# Side-chain changes in a minibinder for a YgjP-like protein

The target came from a YgjP-like metallopeptidase domain-containing protein of Pseudomonadota: MKLRNQTRSPQRTLFDTDPGGVLASPWHEGAQLDYLGASLCLKLDTDRRQALREDDVLHLPLPPEATERQIQDAAESWLRREAKHLFTHMIAQESQRIGSNTPALSLSFSLRCGWVQVEDRMLRINWRLIEQPLPIIELTLRRAVAMLPLQPAAADLFSALA

The starting binder had 79 residues in a three-helix fold: GAEAAREIRRGLRDFMRRVRAEFASAEEPPAAAFRREVERFKDFYEERKKGLSPEDLEVLKALLRADLKAFLQELAEAQ

The binder lay along the target's largely helical C-terminal stretch, from R143 to A162, covering the hydrophobic side chains of M147, L150, L157, F158 and L161. All structures and outcomes here were computed, and none was tested experimentally.

Each design was made from the best one so far, called the baseline. Residues numbered above 79 belong to the target; lower numbers belong to the binder unless stated otherwise.

## 1. F34W, R65A, E77L

F34 rested on L150, A153 and A154. R65 touched F158 and hydrogen-bonded to the L161 backbone, while E77 bonded to R143 through its own backbone. This set was predicted to fall far below the baseline. No reliable pose emerged, perhaps because tryptophan crowded a snug site or alanine gave up the arginine's contacts.

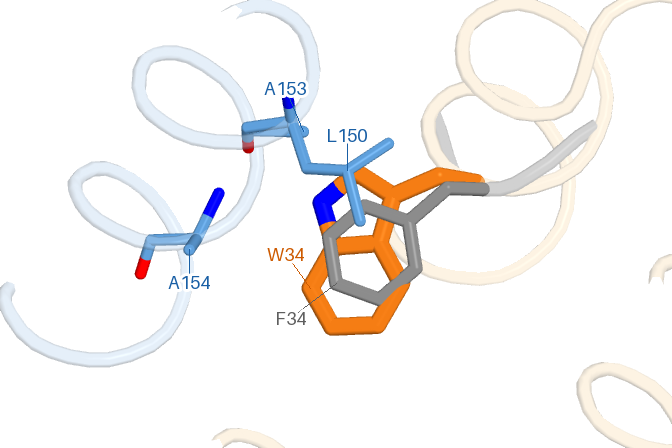
F34W overlaid on the earlier pose near L150, A153 and A154, with the old side chain gray, the new one orange and target residues blue. Only one of the repeated predictions is pictured each time, with dashes for its possible hydrogen bonds; a bond that most other predictions lack is treated as absent in the text.

## 2. P30K, A76M, E77Y

P30 grazed L150, A76 touched M147, and E77 lay against R143. Together, the changes were predicted to benefit binding, and they became the baseline. K30 stayed peripheral, but M76 reached V116, R143, A144 and M147. Y77 hydrogen-bonded to the backbone of W115 and V116, and the unchanged Q73 to that of C113 and V116. Engaging this second target segment probably explained the gain.

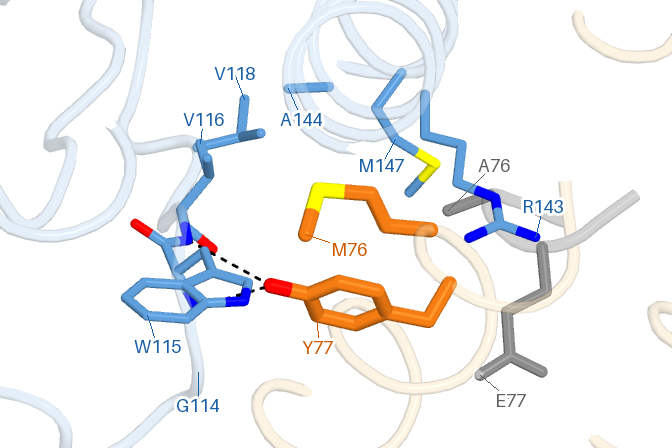
A76M and E77Y beside target W115, V116, R143 and M147.

## 3. F23W, R35M, V38N

F23 touched L150, R35 formed a salt bridge with D156, and V38 sat on A153 and L157. The changes yielded a much looser predicted binder, with no dependable placement. Methionine could not keep the salt bridge, and asparagine likely suited the nonpolar patch poorly.

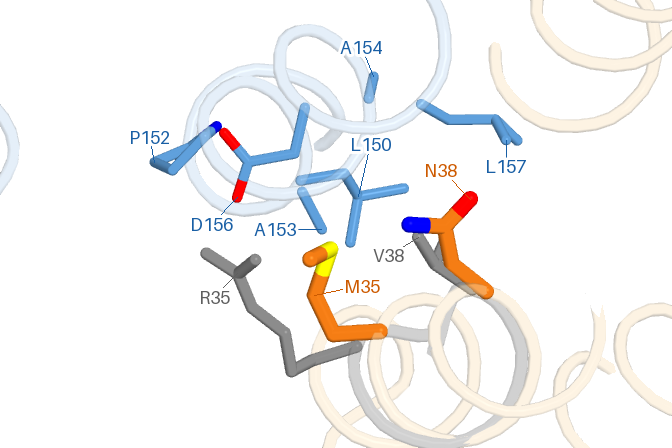
R35M and V38N overlaid on the earlier pose near target A153, D156 and L157.

## 4. L72S, M76V

L72 spanned M147 and F158, while M76 nestled among V116, R143, A144 and M147. As modeled, the pair appeared to impair binding severely. The pose was uncertain, but small, polar serine and short, branched valine plausibly left gaps around M147.

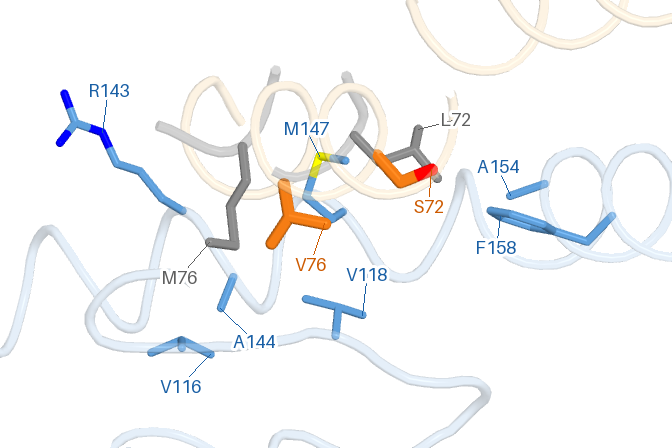
L72S and M76V overlaid on the earlier pose near target V116, M147 and F158.

## 5. F23Y, E46V

F23 leaned on L150, and E46 only brushed A160. In the prediction, this design underperformed the baseline. Y23 hardly reached L150, V46 found no steady partner, and L72 lost M147. The added hydroxyl may have disturbed a hydrophobic contact, outweighing packing gained elsewhere.

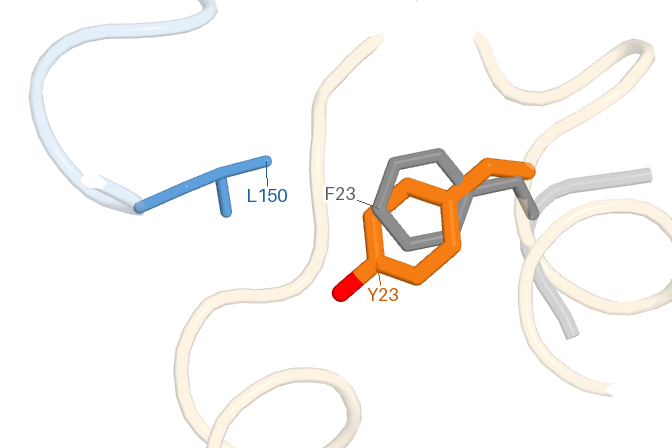
F23Y beside target L150.

## 6. F15I, A31V, E46M

F15 contacted L157, A31 met P149, and E46 skimmed A160. These changes were predicted to be highly detrimental to binding. V31 added L150 and M46 settled on A160, but I15 lost L157, the binder shifted, and the R35 salt bridge broke. The new peripheral contacts apparently could not replace central ones.

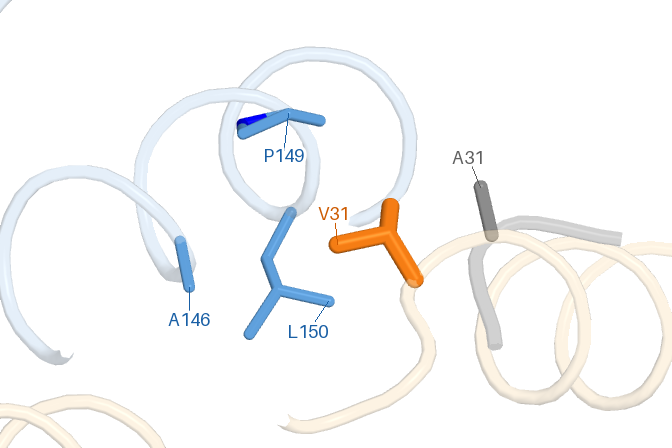
A31V beside target A146, P149 and L150.

## 7. F34Y, K61W, R65Y

F34 covered L150, A153 and A154, while K61 and R65 hydrogen-bonded to the backbones of A162 and L161, respectively. The result was a far weaker predicted binder. It moved to another surface, with Y34 on target T17 and P19, and W61 on target R8, P10, T13 and L14. The new aromatics probably fitted the original site poorly.

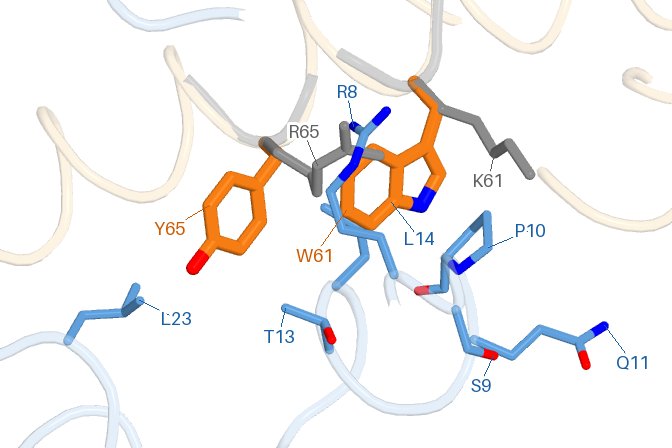
K61W and R65Y near target R8, P10, T13 and L14, with the old binder overlaid on the new pose.

## 8. K61F, R65F, L68A

K61 and R65 held the target's last residues, and L68 pressed on L157 and F158. Modeling suggested greatly impaired binding and gave no trustworthy pose. Phenylalanine side chains cannot donate hydrogen bonds, and alanine likely left a hollow in the hydrophobic interface.

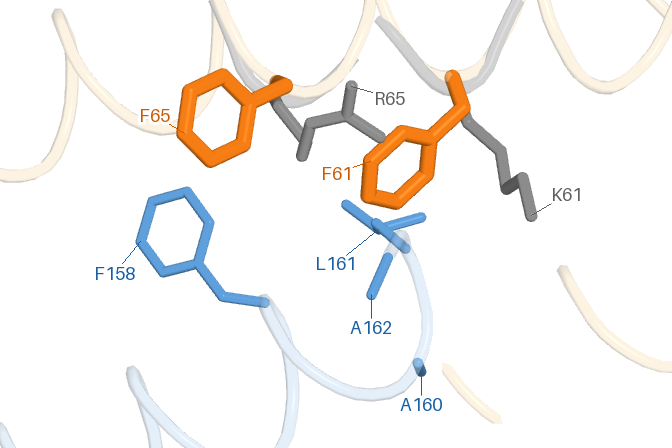
K61F and R65F overlaid on the earlier pose near target F158, L161 and A162.

## 9. K30N, K69D

K30 and K69 made only glancing contact with L150 and F158, respectively. The pair's predicted standing was below the baseline. N30 remained marginal and D69 lay against F158, while L72 lost M147 and Q73 lost its bonds to the target backbone. A carboxylate beside a nonpolar ring may have been unfavorable, as may the new approach of E28 to E94, despite a salt bridge from E28 to R97.

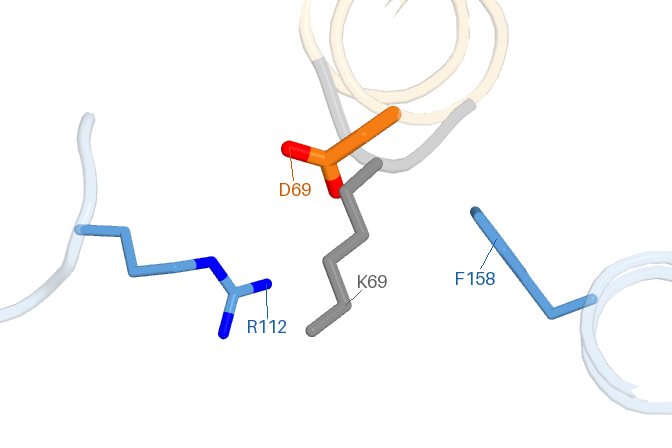
K69D beside target R112 and F158.

## 10. Q73I, Y77Q, Q79W

Q73 and Y77 bonded to the target backbone between C113 and V116, and Q79 touched R143. The changes gave a looser predicted binder. W79 found I98, A146, P149 and L150, but I73 had no lasting contact and Q77 touched only R143. With M76 leaving V116, and L72 and L75 leaving M147, helix 3 seemed to have traded away more than it gained.

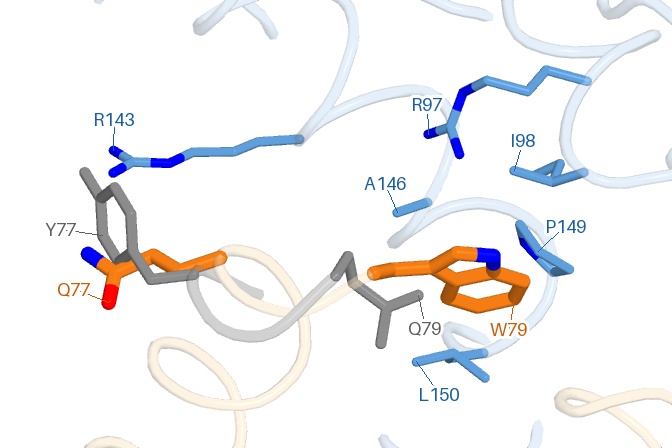
Q79W and Y77Q near target I98, R143, P149 and L150, with the old binder overlaid on the new pose.

## 11. Q73V, M76Q

Q73 hydrogen-bonded to the C113 and V116 backbones, and M76 contacted V116, R143, A144 and M147. As modeled, the pair appeared to enhance binding, and it was carried into the baseline. V73 made no steady contact, but Q76 bonded to the V116 backbone while still touching R143, A144 and M147. Glutamine likely combined methionine's reach with a polar tip that took over part of Q73's role.

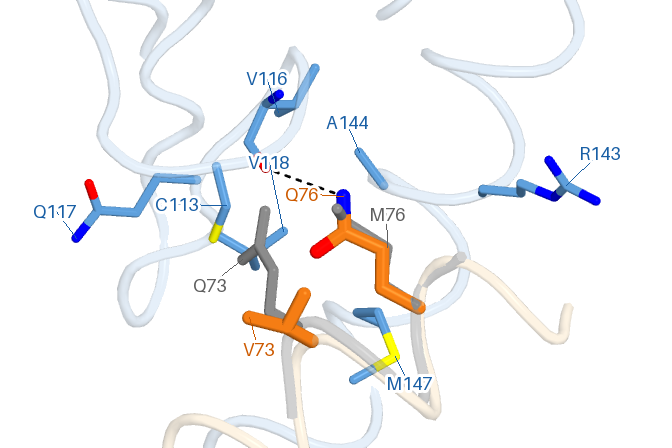
M76Q and Q73V beside target C113, V116, R143 and M147.

## 12. R35I, R65V, Q76F

R35 paired with D156, while R65 and Q76 bonded to the backbones of L161 and V116. This set was predicted to underperform the baseline badly. In a shifted pose, I35 grazed A153, V65 touched only L161, and F76 lay on M147, Q151 and A154. Stripping polar anchors from across the interface probably let the binder slide.

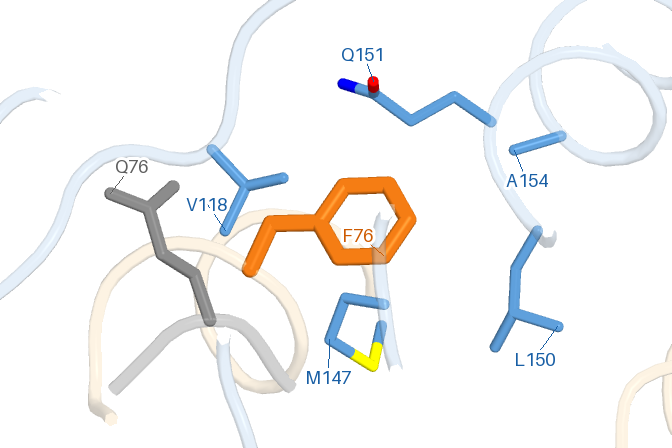
Q76F near target M147, Q151 and A154, with the old binder overlaid on the new pose.

## 13. K30R, K61F, V73I

K30 brushed L150, K61 held L161 and A162, and V73 had no regular partner. The combination was predicted to harm binding greatly. The binder relocated, placing F61 on target P10, Q11 and L14, with R30 free and I73 scarcely engaged. Losing the K61 hydrogen bond was a plausible cause, though that change was never tested alone.

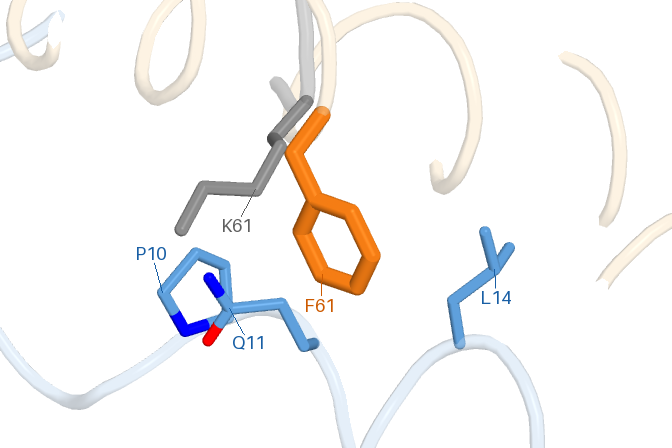
K61F near target P10, Q11 and L14, with the old binder overlaid on the new pose.

## 14. K42H, Q76D, Q79D

K42 lay across L157 and A160, Q76 bonded to V116, and Q79 touched R143 and M147. These changes yielded a much looser binder in the model. H42 kept only L157, D76 kept only M147, and D79 disengaged. Aspartate at 76 is shorter than glutamine and lacks its hydrogen-bond donor, which probably cost the link to V116.

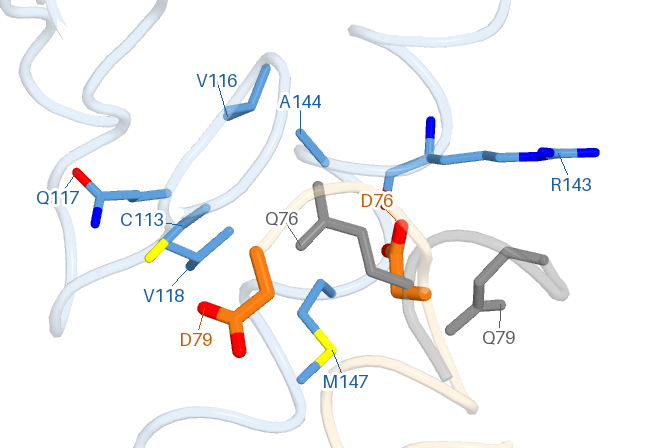
Q76D and Q79D beside target V116, R143 and M147.

## 15. K42M, Q76Y, Y77Q

K42 touched L157 and A160, while Q76 and Y77 bonded to the V116 and W115 backbones. The modeled changes appeared to impair binding. M42 met D156 and L157, Y76 reached target L3 and R4 and bonded to the T140 backbone, and Q77 touched target Q6. These contacts apparently did not repay the lost bonds to W115 and V116.

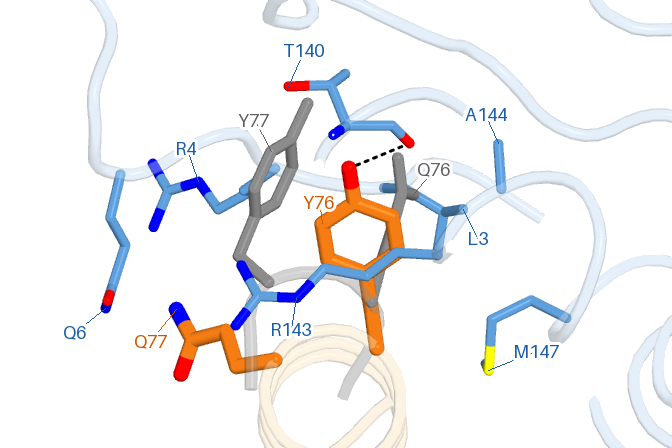
Q76Y and Y77Q beside target L3, R4, Q6, T140 and R143.

## 16. F23V, V38D

F23 rested against L150, and V38 against A153 and L157. The pair's computed standing was far below the baseline, and no convincing pose was found. Valine may have been too short at 23, and burying a charge at 38, close to the acidic D156, was likely costly.

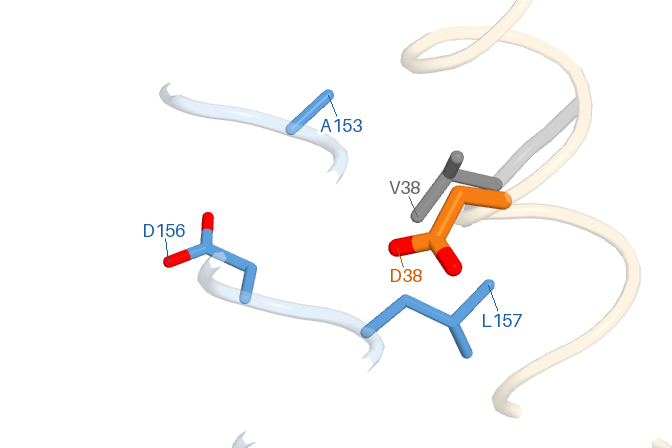
V38D overlaid on the earlier pose near target A153, D156 and L157.

## 17. F34R, R35N

F34 sat among L150, A153 and A154, and R35 touched A153 and paired with D156. The changes were predicted to be very damaging to binding. The binder could not be placed reliably, plausibly because arginine brought charge into a hydrophobic patch while asparagine removed the salt bridge.

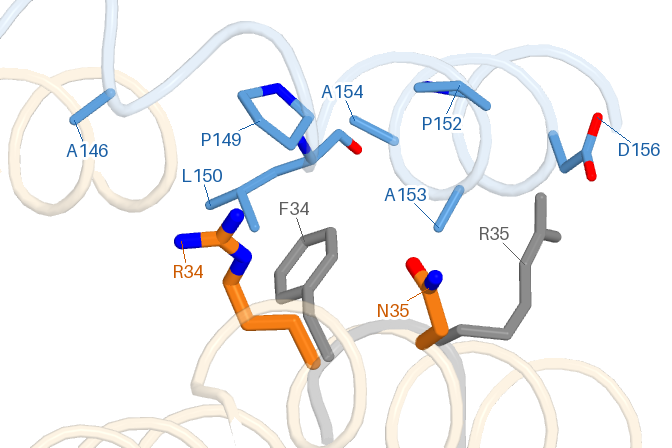
F34R and R35N overlaid on the earlier pose near target L150, A153, A154 and D156.

## 18. K61R, L75F

K61 touched L161 and bonded to the A162 backbone, and L75 leaned on M147. The pair produced a far looser predicted binder. Both new residues kept the same partners, so their own contacts did not explain the drop. L72 lost M147, however, and Q76 and Q79 stopped packing against R143, hinting that the bulkier F75 displaced its neighbors.

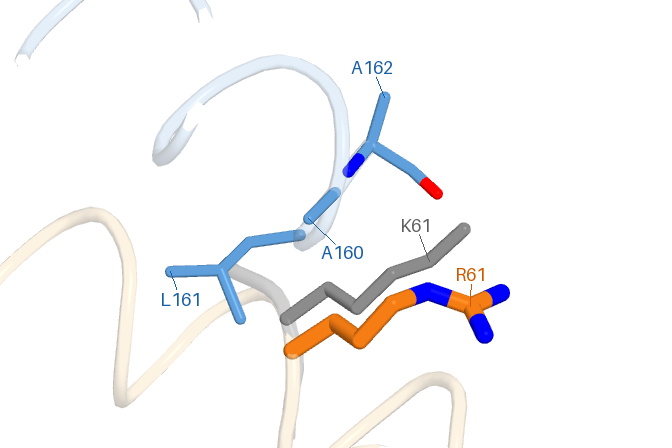
K61R beside target A160, L161 and A162.

## The best design and what the target wants

Design 11 was the best overall and was predicted to be far better than the start. It carried P30K, Q73V, A76Q (by way of methionine) and E77Y.

Final sequence: GAEAAREIRRGLRDFMRRVRAEFASAEEPKAAAFRREVERFKDFYEERKKGLSPEDLEVLKALLRADLKAFLVELQYAQ

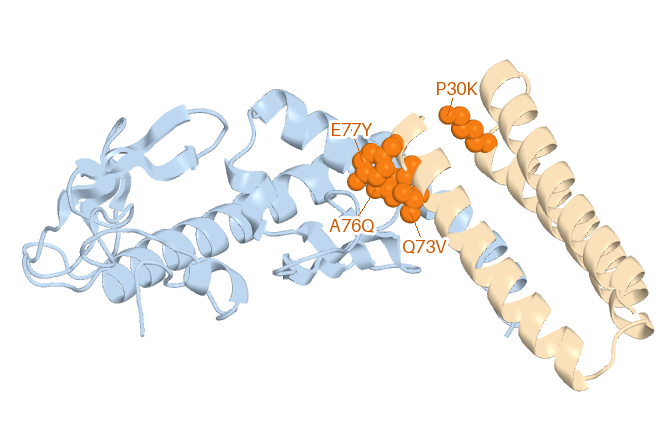
The final complex, with the target pale blue, the binder pale orange and side chains that differ from the start as orange spheres.

The predictions favored a continuous hydrophobic face against the target's C-terminal stretch. Binder F23 and F34 covered L150; F15, V38, F41 and L68 gathered around L157; Y45 and L64 met L161; and L72 and L75 covered M147. Around that face, they favored long polar side chains: R35 for D156, and K61 and R65 for the terminal backbone.

Both gains came with helix 3 engaging the target backbone around W115 and V116. The preferred residues there were tyrosine at 77 and a long, flexible side chain at 76, especially glutamine when paired with V73.

The predictions disfavored designs with polar or charged residues in the hydrophobic face, aromatics at 61, 65, 75 or 76, or valine or aspartate at 76. Because changes always came in groups, these preferences remain inferences about individual positions. New contacts seldom paid off when the packing on M147 or the polar anchors were lost.